A minibinder against a cupin type-2 domain

An arginine on one strand of the target offered a binder two kinds of chemistry: a charged tip for polar partners and a long side chain to lie against. It sat beside a hydrophobic patch on a cupin type-2 domain-containing protein from the Cyanobacteriota/Melainabacteria group, and both were covered by a helical minibinder of 63 residues. All structures and effects on binding described here were computational predictions, not measurements.

Target sequence: MKRNVNYLLIAALCWTGLAAGAAAEPASVAAQRAAGPSAHQISQQIEYQAERPAKKVLFATPHYELILFAFDKGQNLPEHTEPFAAYVQLLEGEGILTLAGREIPLKAGEGFSLPADIPHGIKAPGRFKMLLLKQAGGH

Starting binder sequence: SLEEEVKEQEFTPKQLAGVKKYFKNDPELYQELLKTAGLDVDSMSEEERYKVALAQYIREMMR

Modelled complex:
Amino acid sequence: MKRNVNYLLIAALCWTGLAAGAAAEPASVAAQRAAGPSAHQISQQIEYQAERPAKKVLFATPHYELILFAFDKGQNLPEHTEPFAAYVQLLEGEGILTLAGREIPLKAGEGFSLPADIPHGIKAPGRFKMLLLKQAGGH
Amino acid sequence: SLEEEVKEQEFTPKQLAGVKKYFKNDPELYQELLKTAGLDVDSMSEEERYKVALAQYIREMMR
């Protein structure tokens, strides 16, 4: 009872504490998802807005910009030109790039290299979010 | 079909100018796109060849 009961009680508490410490194993799936960034969490960094497409610069250097966009339904952009190529990647939803009047439908996970000088635009038949990698400024 | 897509497309002057500028700056890409399109491009006008090259560019980028 004395020493042996104390060791059994301590061992039982240590085992119960290890089972509760198994609850202290890697954070729960929900906690890990809340704490760890992922590709779909990048899309959560921007919200759709009513007046015009939302834009957020995620990362910028003197040489390039990484920009997040959210297009709500009907938030089209007419074709325009840029002097340098850019890369677009759809993050969620489905959208349409236009390139000299040709329609290029993209869905989440798909990307497209926009060439320099050729007019391009956006059609948003439904809402979507995309990532843009472009050359920065007047360099 | 690619041939139908080319026939149905009309460039605005700004669109044609941009497509011309792009492919004139990369003539190797232009010729490769025309070659891989699988059409009789030698019988086409210059503007029709630019439409073929753009259509083929888009197809290659969607692969």

Each variant carried one mutation in the current lead, which was initially the starting binder.

The isoleucine 58 to arginine form of the binder was predicted to grip the target far less tightly. Ile58, in helix 4, had nestled among the target's Leu99, Arg102, Ile104 and Phe112, whereas the variant could not be placed reliably. A positive charge was probably ill suited to a greasy patch bordered by another arginine.

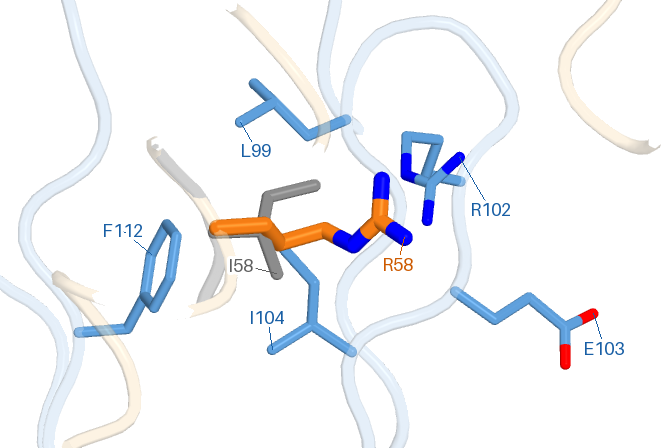
Isoleucine 58 (gray) to arginine (orange), overlaid on the earlier pose, with target Leu99, Arg102, Ile104 and Phe112 in blue. These views use one predicted model apiece and draw its polar contacts as dashes; a bond that most other predictions lack is treated as absent in the text.

With glutamine 9 changed to lysine, the binder was expected to bind much less avidly. From a loop, Gln9 had lain against the target's Arg102 and hydrogen-bonded to it and to the backbone of Ala100. No dependable complex emerged with lysine, perhaps because Arg102 repelled it.

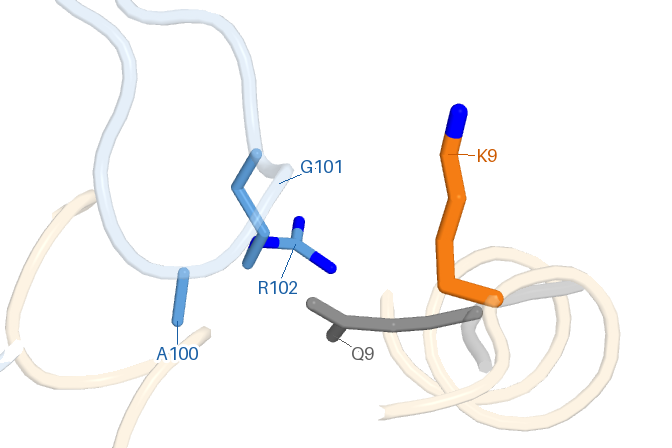
Glutamine 9 to lysine, overlaid on the earlier pose, with target Ala100, Gly101 and Arg102.

Engineered into the current lead, the methionine 62 to glutamate mutation greatly tightened predicted binding and was carried forward. Met62, in the binder's tail, had rested on the target's Ile104, Leu106 and Phe112. Glutamate only grazed Ile104 and Phe112, while the binder's Gln15 gained a contact with target Pro119. These changes did not readily explain so large a gain.

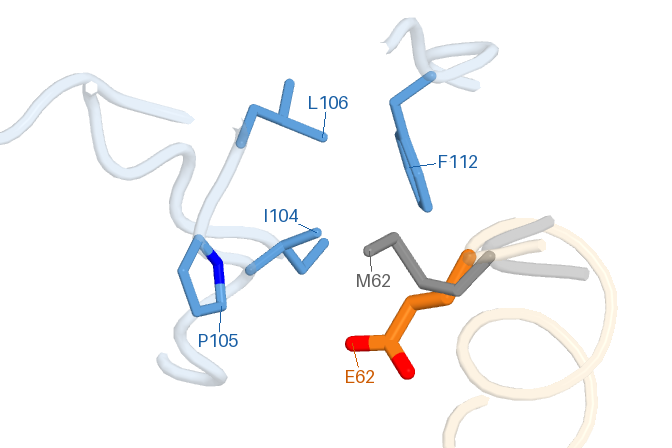
Methionine 62 to glutamate, with target Ile104, Pro105, Leu106 and Phe112.

The tyrosine 22 to glutamate form was computed to hold the target far more weakly. In the current lead, this helix 2 ring lay on the target's Pro115 and Ile118. Glutamate instead met target Asn76 and Pro78, hydrogen-bonding to the former, with the binder in a different pose. The ring's nonpolar contacts had apparently helped to fix the binder's position.

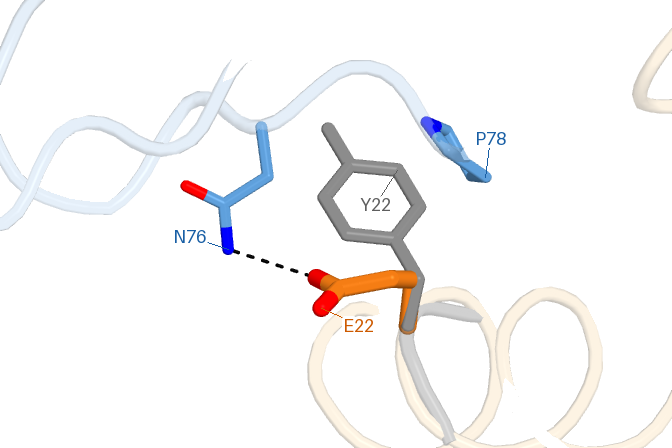
Tyrosine 22 to glutamate, with the earlier binder overlaid on the new pose beside target Asn76 and Pro78.

With glutamate 5 changed to proline, the binder was predicted to bind about as before, and the mutation was not kept. Glu5, in helix 1, had formed a salt bridge with the target's Arg102, whereas proline made no lasting contact. The binder also lost Gln9's hydrogen bond to Ala100 and Leu54's contact with Arg102, so these interactions appeared dispensable.

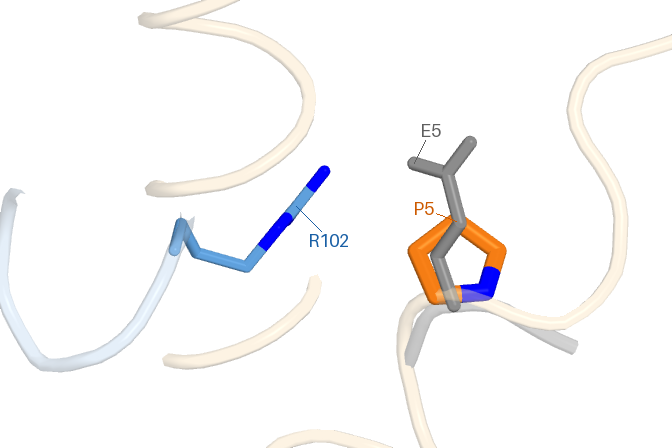
Glutamate 5 to proline, with target Arg102.

The glutamine 9 to arginine mutation sharply loosened modelled binding. Glutamine's contacts with the target's Ala100 and Arg102 gave way to no convincing arrangement of the two proteins. Together with the lysine result, this suggested that a positive charge was unwelcome so near Arg102.

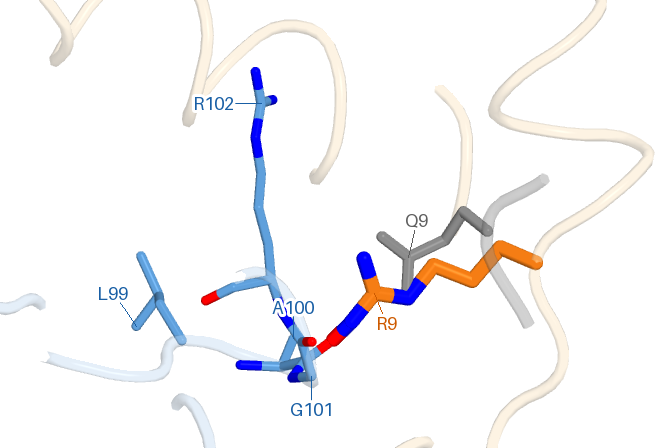
Glutamine 9 to arginine, with target Leu99, Ala100, Gly101 and Arg102.

The lysine 14 to glutamate form was expected to grip about as tightly, and the current lead stood. Either side chain at this helix 2 position merely brushed the target's Pro119, which probably explained why reversing the charge mattered so little.

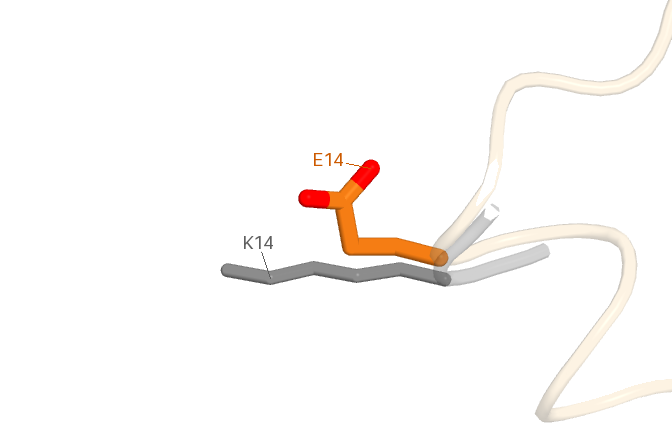
Lysine 14 to glutamate, with no target residue near enough to be drawn.

With valine 19 changed to leucine, the binder was predicted to bind less avidly. Both residues reached the target's Ile118 from helix 2, but with leucine the binder's Phe11 lost contact with target Ala100, and its Ile58 with target Leu99. The longer side chain may have disturbed the fit of the surrounding surface.

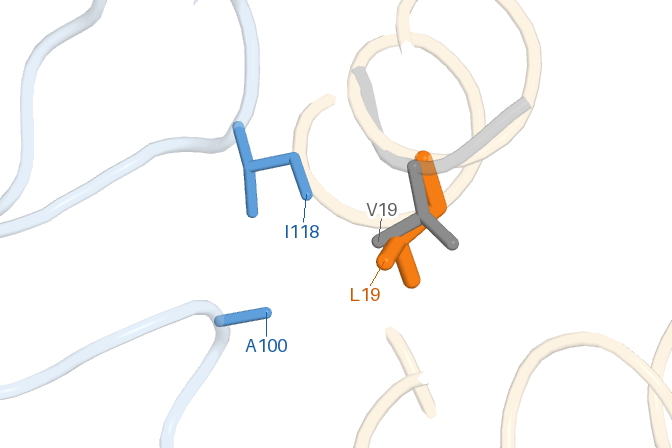
Valine 19 to leucine, with target Ala100 and Ile118.

Introduced into the current lead, the glutamate 5 to tryptophan mutation loosened computed binding. Tryptophan still lay against the target's Arg102 but could not form the salt bridge. The binder's Gln9 lost its hydrogen bond to Ala100, and both Gln9 and Leu54 parted from Arg102. Proline had shed most of these interactions without penalty, so the likelier cause was the bulky indole displacing Gln9 from the arginine.

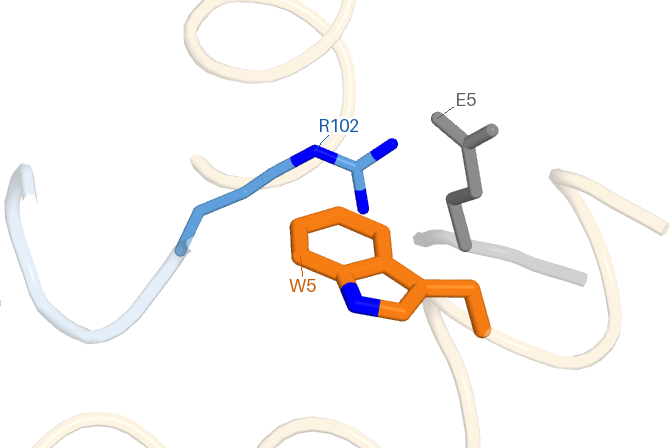
Glutamate 5 to tryptophan, with target Arg102.

The glutamine 9 to phenylalanine form was predicted to grip more tightly and became the current lead. The ring lay against the target's Arg102 and gave up the hydrogen bond to Ala100. The binder's Glu5 exchanged its salt bridge with Arg102 for a backbone hydrogen bond, and its Leu54 left target Leu99 and Arg102. An aromatic face can pair favorably with arginine's flat, charged group, which may have outweighed those losses.

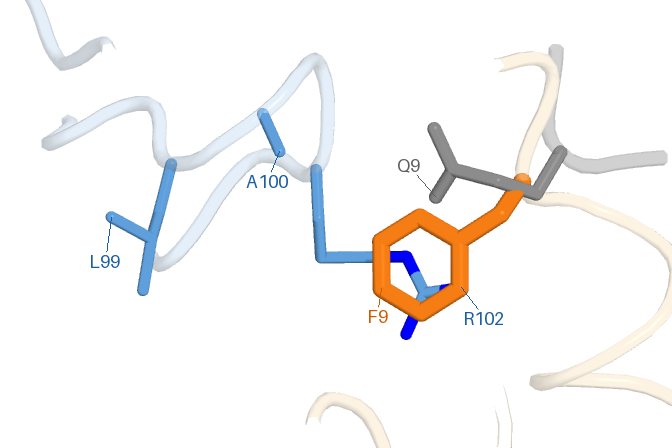
Glutamine 9 to phenylalanine, with target Leu99, Ala100 and Arg102.

With lysine 21 changed to glycine, the binder was expected to bind far less avidly. Lys21, in helix 2, had leaned on the target's Asp117 and formed a salt bridge with it, and the variant had no reliable binding mode. Either the missing side chain or glycine's tendency to destabilize helices could have been responsible.

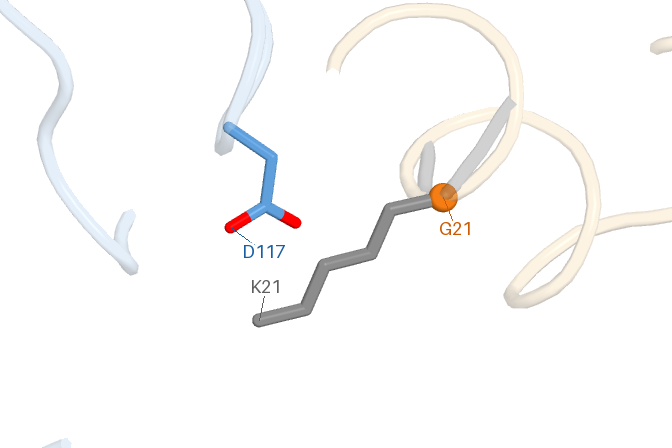
Lysine 21 to glycine, overlaid on the earlier pose, with target Asp117.

The phenylalanine 9 to leucine mutation greatly weakened predicted binding. Leucine still touched the target's Arg102, the binder's Glu5 reverted from backbone hydrogen bond to salt bridge, and its Leu54 and Tyr57 gained contacts with target Leu99. That these did not compensate suggested that position 9 benefited from a flat aromatic ring rather than from hydrophobicity alone.

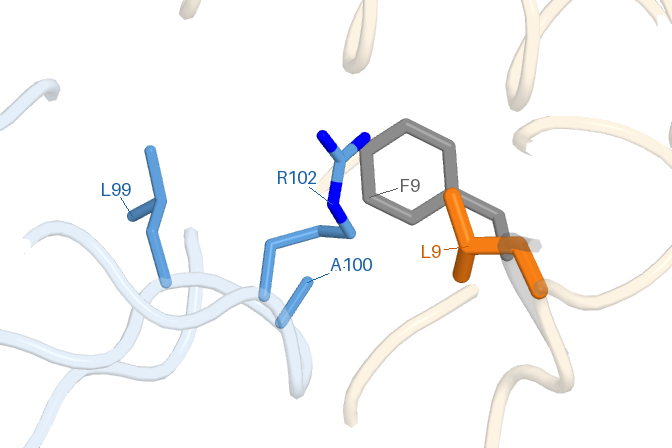
Phenylalanine 9 to leucine, with target Leu99, Ala100 and Arg102.

The tyrosine 22 to valine form was computed to grip far less tightly. Tyrosine had spanned the target's Pro115, Ala116 and Ile118, but valine reached only Ile118, and a restored salt bridge from the binder's Glu5 to Arg102 did not offset this. Like glutamate, valine seemed unable to replace a broad ring on this target loop.

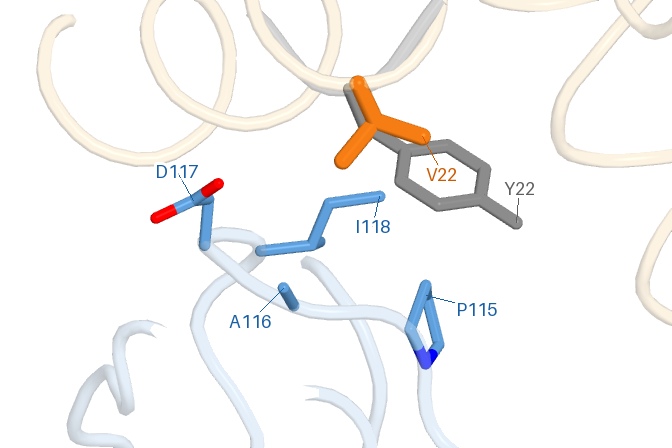
Tyrosine 22 to valine, with the earlier binder overlaid on the new pose beside target Pro115, Ala116, Asp117 and Ile118.

With methionine 61 changed to glutamine, the binder was predicted to bind more avidly, and this variant became the current lead. Glutamine kept methionine's contact from helix 4 to the target's Phe112, and also reached Ser113 and hydrogen-bonded to its backbone. Elsewhere, the binder's Glu5 regained its salt bridge with Arg102, and its Gln15 settled against target Glu79. The amide probably helped by satisfying an exposed backbone group on the strand without sacrificing packing.

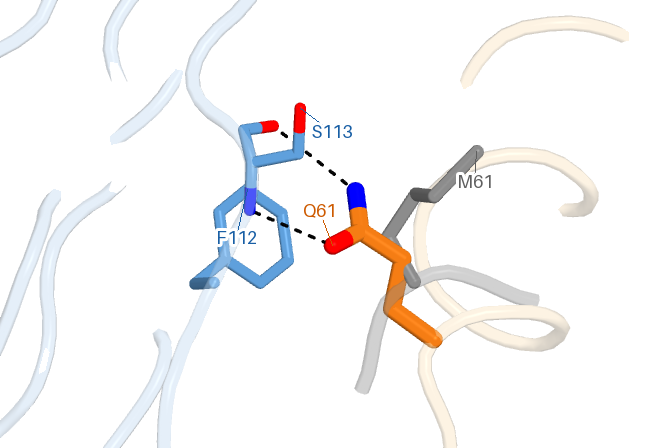
Methionine 61 to glutamine, with target Phe112 and Ser113.

Built into the current lead, the lysine 21 to alanine mutation severely loosened modelled binding. The salt bridge to the target's Asp117 was removed, and no trustworthy complex was obtained. Because alanine suits helices well, loss of the lysine side chain now seemed the better explanation for the glycine result too.

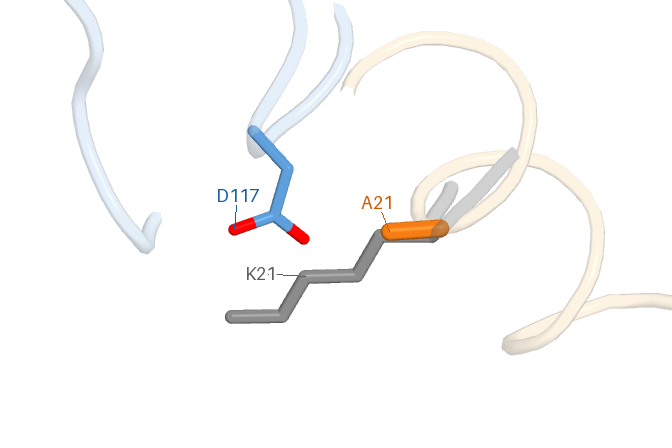
Lysine 21 to alanine, overlaid on the earlier pose, with target Asp117.

The phenylalanine 9 to tyrosine form was predicted to grip less tightly. Tyrosine stayed on the target's Arg102, touched Gly101, and hydrogen-bonded to the backbones of Ala100 and Gly101. The binder's Leu54 regained target Leu99, but its Glu5 lost the backbone hydrogen bond to Arg102. Accommodating the hydroxyl may have cost more than the new bonds returned, although the contacts left the cause uncertain.

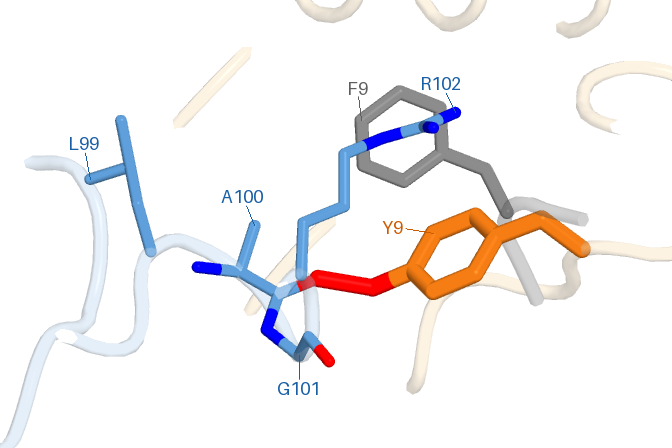
Phenylalanine 9 to tyrosine, with target Leu99, Ala100, Gly101 and Arg102.

The best design overall combined methionine 62 to glutamate, glutamine 9 to phenylalanine and methionine 61 to glutamine. It was predicted to bind far more tightly than the starting binder, through a confidently modelled interface.

Final binder sequence: SLEEEVKEFEFTPKQLAGVKKYFKNDPELYQELLKTAGLDVDSMSEEERYKVALAQYIREQER

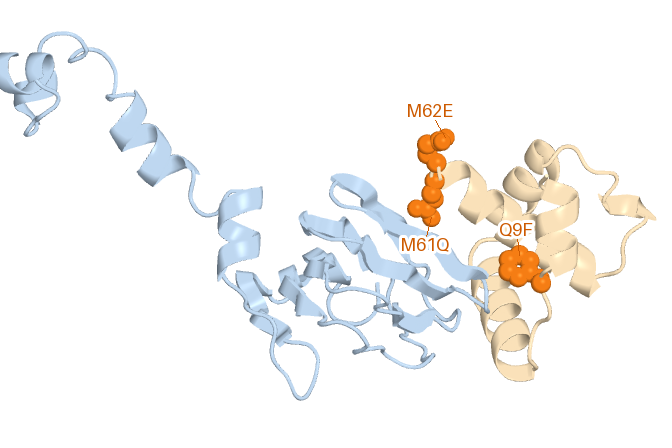
The final complex, with the target in pale blue, the binder in pale orange, and the mutated side chains Phe9, Gln61 and Glu62 as orange spheres.

The predictions favored a binder that held two neighboring regions of this target. On the strands, they favored hydrophobic isoleucine at binder position 58, set among Leu99, Ile104 and Phe112, and glutamine at 61, bonded to the backbone of Ser113. Phenylalanine was the best partner tried for Arg102 at position 9, and glutamate was preferred to methionine at 62, for unclear reasons. On the target loop from Pro115 to Pro119, they favored a positive lysine at binder position 21 opposite Asp117, a broad tyrosine ring at 22 and a compact valine at 19. The binder's Phe11, Gln15 and Tyr57 also lined the interface but were never varied, while position 14 tolerated a charge reversal and position 5 a proline.

The predictions disfavored positive charge at binder positions 9 and 58, near the target's arginine, as well as trimming Lys21 or removing the ring of Tyr22. Leucine or tyrosine at 9 and added bulk at 5 or 19 were also best avoided. Extra contacts and hydrogen bonds did not by themselves ensure tighter predicted binding.